Student: The target is a STAS domain-containing protein, with this sequence: MRDNDLRPVITASWPPPPAGHGLKRGTDGLVLAELHGEIDLATAHQLRSWLDSLVALAAPAYVVDLRPVSFVDSTGLNLLLRLRRRVLEGGGTFSVLCAPDTRRLLWAHGTLDVFDPATPCEEPAGG

The starting minibinder is: MTLEELLAIFREKAKDEPRSQKNVRYLEKLIRQNGGQINEEIMEEIDDVLFEFGLPAEQFPLN

Tutor: Every structure described here, and every gain, loss or lack of change in binding, is a computational estimate rather than a measurement.

Student: What does L30Q/E41D do to the starting binder?

Tutor: It is predicted to boost binding, and this design becomes the current lead. Binder Leu30, in helix 2, rests against target His45, while Glu41, in helix 3, hydrogen-bonds to it. Gln30 only grazes that histidine and Asp41 has no stable partner, though binder Asp48 gains contact with target Leu41. These contacts do not readily explain the gain, and neither mutation can take sole credit.

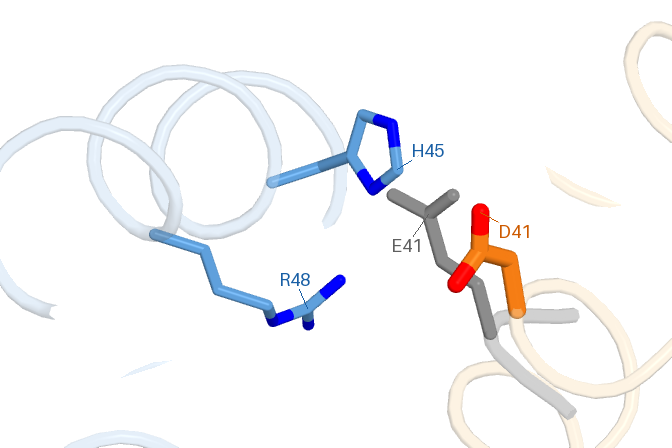
E41D is shown near target His45 and Arg48, with the old side chain gray, the new one orange and target residues blue. These views use one predicted model apiece and draw its polar contacts as dashes; a bond that most other predictions lack is treated as absent in the text.

Student: What about Y26M?

Tutor: The predicted effect is strongly negative. Binder Tyr26, in helix 2, lies against target Leu41 and Ala42, and with methionine no reliable binding arrangement emerges. A flexible chain probably cannot replace the broad, rigid ring on this nonpolar patch.

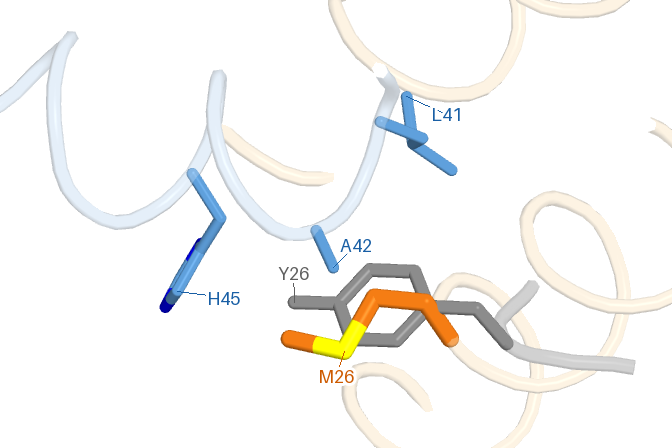
Y26M is shown with target Leu41, Ala42 and His45.

Student: How does R19W fare?

Tutor: It is predicted to diminish binding sharply. Binder Arg19, also in helix 2, forms a salt bridge with target Glu38 and leans on Phe71. Tryptophan adds bulk and removes the charge, which may be why this design cannot be placed on the target with confidence.

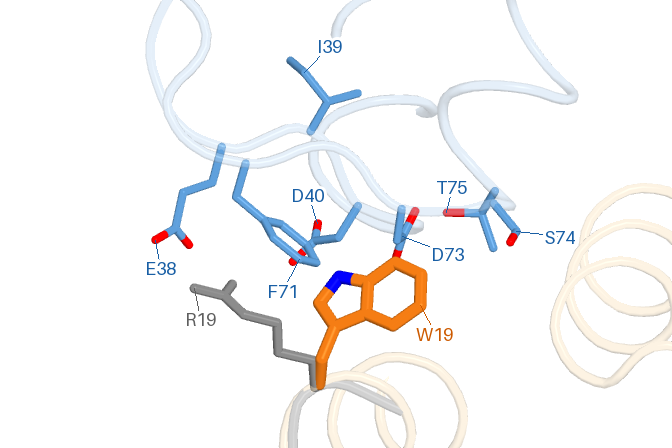
R19W is laid onto the earlier design's pose, near target Glu38, Phe71 and Asp73.

Student: And R19Y/E45R?

Tutor: The predicted effect is again strongly negative, leaving the binding arrangement uncertain. Tyrosine cannot keep the salt bridge to target Glu38. In helix 3, arginine reverses the charge of binder Glu45, which contacts target Leu41 and hydrogen-bonds to His45. Either mutation, or both, could be responsible.

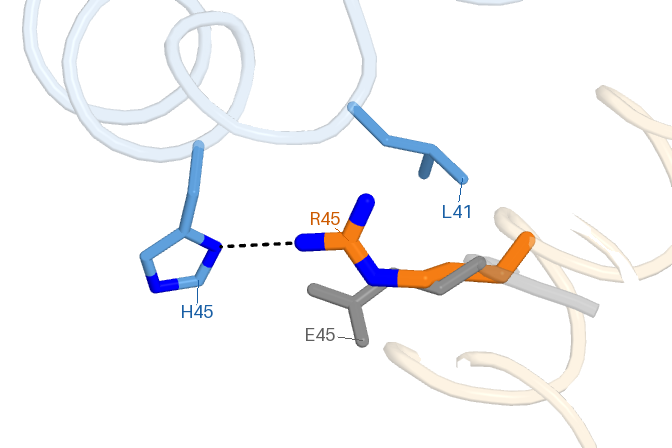
E45R is shown with target Leu41 and His45.

Student: What happens with K22E/N23S?

Tutor: This helix 2 pair is predicted to diminish binding greatly. Binder Lys22 makes a salt bridge with target Asp40. Binder Asn23 nestles against target Leu41 and hydrogen-bonds to its backbone and to Asp73. No dependable complex emerges after the mutations. Glutamate might repel Asp40 and serine might be too short for those bonds, but their effects are not separated.

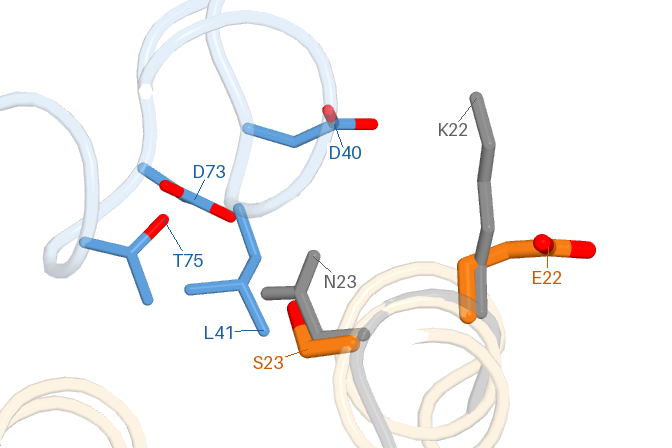
K22E/N23S is laid onto the earlier design's pose, beside target Asp40, Leu41 and Asp73.

Student: What does N23R do?

Tutor: Its predicted effect is strongly negative. The binder adopts a different pose, with Arg23 against target His109, Gly110 and Thr111 instead of Leu41 and Asp73. Arginine is plausibly too long for the place asparagine occupies.

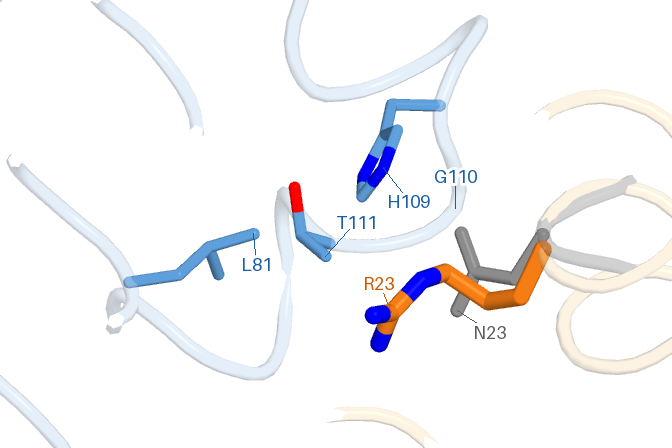
N23R is shown with the old binder laid onto the new pose, near target His109, Gly110 and Thr111.

Student: And N23D?

Tutor: It is predicted to diminish binding severely, with no trustworthy placement of the binder. Aspartate has nearly the shape of asparagine, but lacks the amide's hydrogen-bond donor and would bring negative charge near target Asp40 and Asp73. This suggests that size alone is not enough here.

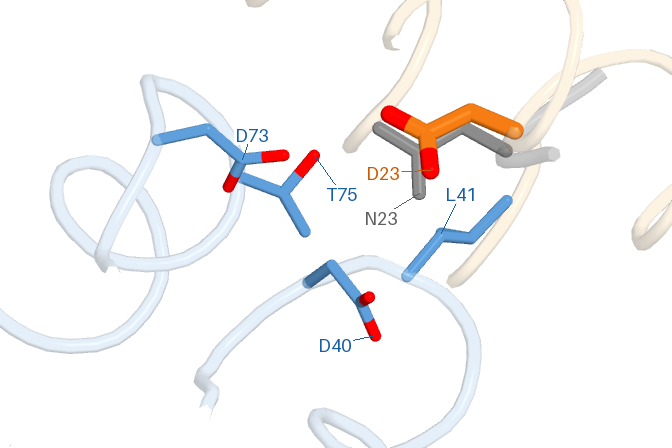
N23D is shown with target Asp40, Leu41, Asp73 and Thr75.

Student: How about E45M?

Tutor: The predicted effect is positive, so E45M joins L30Q/E41D in the current lead. Binder Met45 gives up glutamate's hydrogen bond to target His45 and lies against both that ring and Leu41. Binder Tyr26 now hydrogen-bonds to the histidine, and Gln30 settles against it. A nonpolar chain probably suits the surroundings of target Leu41 better than a charged one, which is costly to take out of water.

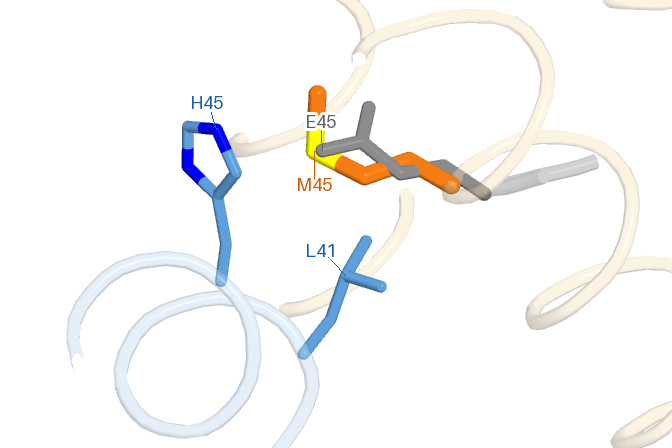
E45M is shown with target Leu41 and His45.

Student: What does N23D/E52S do to this lead?

Tutor: It is predicted to diminish binding. Binder Asp23 still touches target Leu41, but loses asparagine's hydrogen bonds and sits near the like charges of Asp40 and Asp73. In helix 3, replacing binder Glu52 removes a negative charge near target Asp73, and the serine only brushes Ser74 and Thr75. Binder Val49 gains contact with target Leu41. The loss is milder than with N23D alone, but the lead also differs, so E52S cannot be credited.

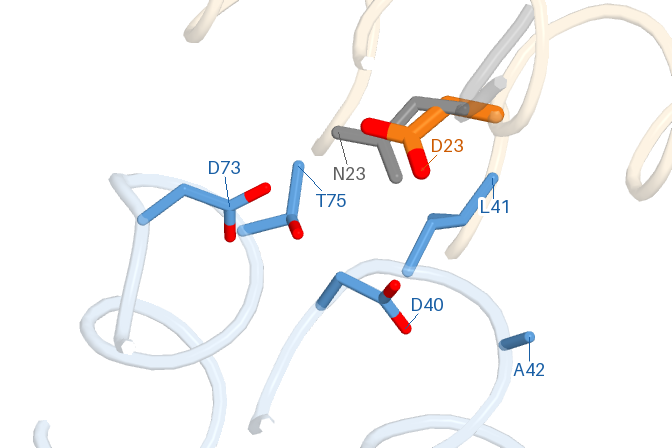
N23D is shown with target Asp40, Leu41, Ala42 and Asp73.

Student: What is the result of R19Y/D41Q?

Tutor: The predicted effect is negative. Binder Tyr19 stays against target Phe71 but has no salt bridge to Glu38. In the current lead, binder Asp41 pairs with target Arg48, whereas Gln41 only skims Arg48 and His45. Losing these charge pairs may outweigh any relief from binder Glu52 no longer lying near target Asp73.

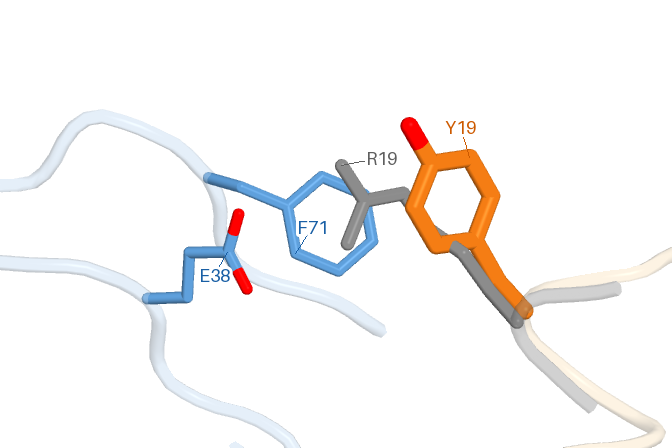
R19Y is shown with target Glu38 and Phe71.

Student: And K13F/D41P?

Tutor: The predicted effect is about neutral, and the lead stays. Binder position 13, in helix 1, makes no lasting target contact with either side chain. Pro41 loses the salt bridge to target Arg48, and binder Glu52 is again no longer near target Asp73. That bridge seems dispensable, which points to R19Y as the likelier problem in the previous design.

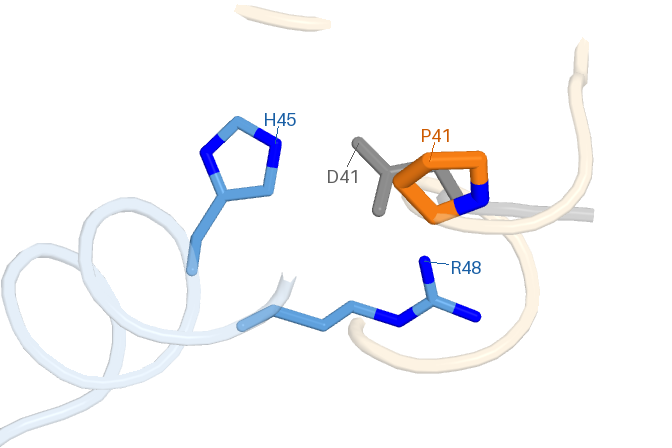
D41P is shown with target His45 and Arg48.

Student: How does R19V compare?

Tutor: It is predicted to diminish binding sharply. Binder Val19 touches target Phe71 and Asp73 but cannot pair with Glu38, and binder Gln30 loses its contact with target His45. With aromatic and small nonpolar replacements all faring poorly, arginine's reach and charge appear to matter.

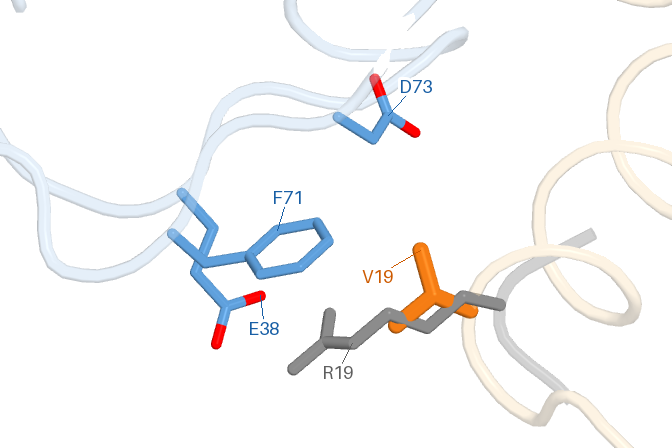
R19V is shown with target Glu38, Phe71 and Asp73.

Student: What about D47I/E52I?

Tutor: The predicted effect of this helix 3 pair is negative. Binder position 47 has no consistent target contact before or after. Ile52 meets target Thr75 and removes the like charge near Asp73, while binder Val49 gains contact with target Leu41. However, binder Glu44 loses its salt bridge to target Arg82, and binder Gln30 slips off target His45. Those losses may explain the result, though neither mutation is isolated.

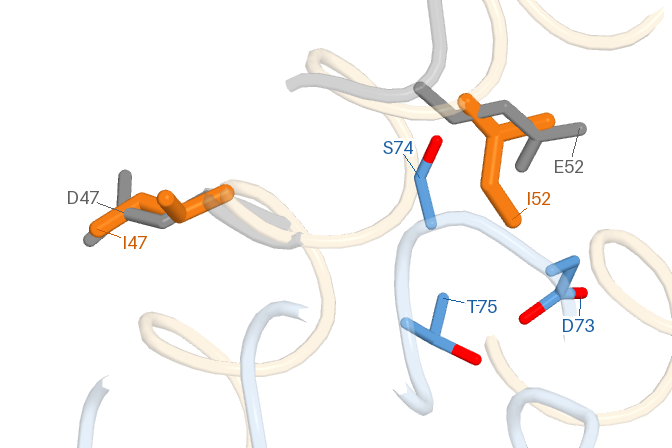
D47I/E52I is shown with target Asp73, Ser74 and Thr75.

Student: What comes of E44R/V49L?

Tutor: Predicted binding is essentially unchanged, so neither helix 3 mutation is kept. Binder Glu44 forms salt bridges with target Arg48 and Arg82, whereas Arg44 lies against Arg48 despite their like charges. Binder Leu49 makes fuller contact with target Leu41 than valine does. Better packing might offset the lost bridges, or both changes might matter little.

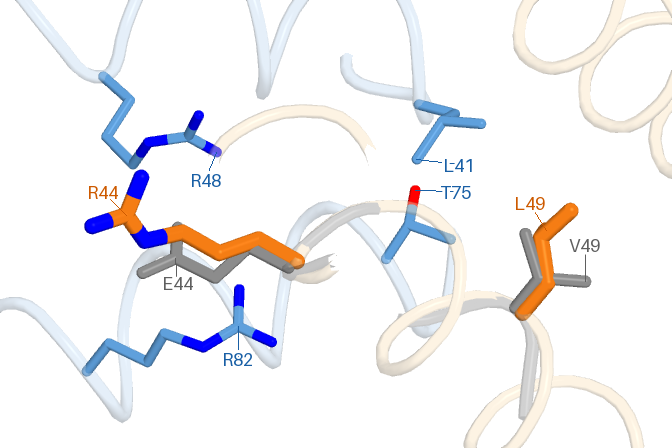
E44R/V49L is shown with target Leu41, Arg48 and Arg82.

Student: How does Q30M fare?

Tutor: Its predicted effect is roughly neutral, and Gln30 stays. Glutamine rests against target His45, while methionine makes only glancing contact, suggesting that this interaction contributes little.

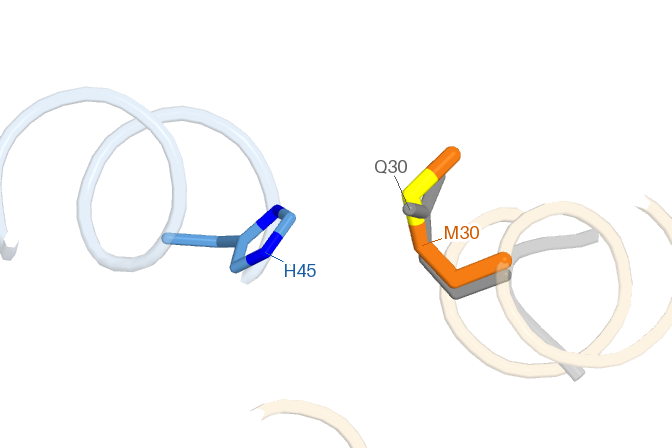
Q30M is shown with target His45.

Student: And R32E?

Tutor: It is predicted to leave binding about the same and is not carried forward. Binder position 32, in helix 2, has no stable target partner with either charge, which probably explains the tolerance.

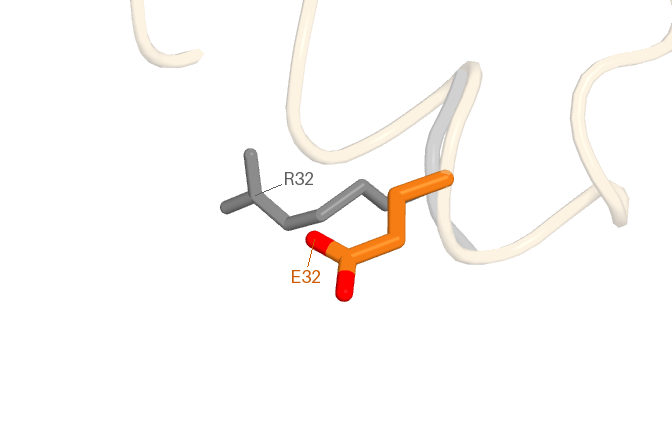
R32E is shown with no target residue close enough to be drawn.

Student: What does D48N/F51R do?

Tutor: This helix 3 pair is predicted to diminish binding. Binder Asp48 touches target Thr75, hydrogen-bonds to Asn78 and forms a salt bridge with Arg82, but asparagine keeps only the Thr75 contact. Binder Phe51 sits against target Ser74, whereas Arg51 just grazes Asn78. Elsewhere, binder Lys22 gains a bridge to target Glu38 and binder Val49 meets target Leu41, while binder Glu44 fits less closely against target Arg82.

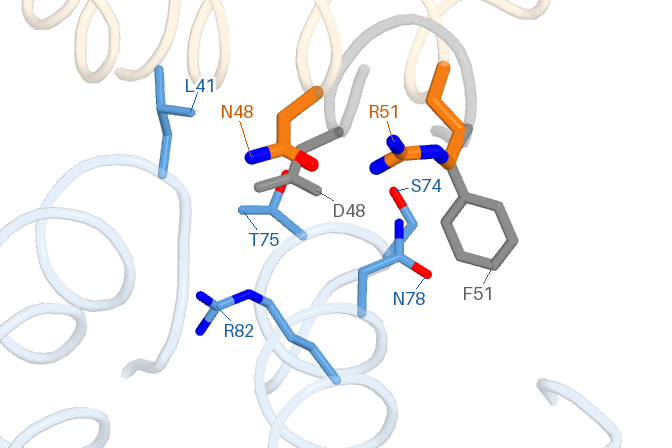
D48N/F51R is shown with target Ser74, Thr75, Asn78 and Arg82.

Student: What about F51L?

Tutor: The predicted effect is about neutral, so the lead stands. Binder Leu51 gives up the contact with target Ser74 and scarcely reaches Asn78. The ring thus seems dispensable, hinting that D48N hurts the previous design, although arginine at position 51 could carry its own cost.

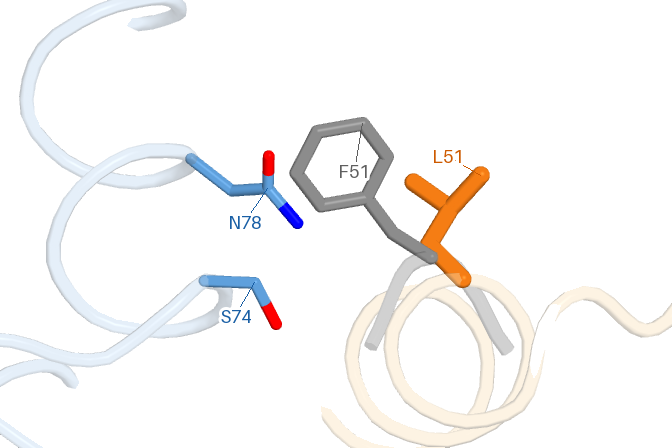
F51L is shown with target Ser74 and Asn78.

Student: Which design is best overall?

Tutor: The one carrying L30Q/E41D/E45M, a combination predicted to boost binding greatly over the start. Its sequence is: MTLEELLAIFREKAKDEPRSQKNVRYLEKQIRQNGGQINEDIMEMIDDVLFEFGLPAEQFPLN

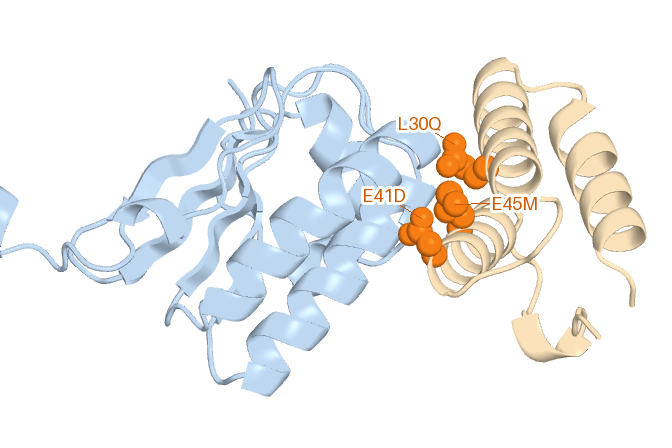
The whole final complex is shown with the target pale blue, the binder pale orange and the side chains of L30Q/E41D/E45M as orange spheres.

Student: So what does this target want from a binder?

Tutor: On binder helix 2, the predictions favor long, positive Arg19 for target Glu38 and Phe71, the neutral amide of Asn23 for the target's Leu41 backbone and Asp73, and aromatic Tyr26 over target Leu41, Ala42 and His45. On helix 3, they favor nonpolar Met45 against target Leu41 and His45. They also support pairing binder Lys22 with target Asp40 and binder Asp48 with target Arg82, though that evidence comes from combined mutations.

Binder positions 13, 30, 32, 41, 44, 49 and 51 each tolerate some change, several only as part of a pair. The predictions argue against removing the charge at binder position 19, putting an acid or a long side chain at 23, and trading the ring at 26 for a flexible chain.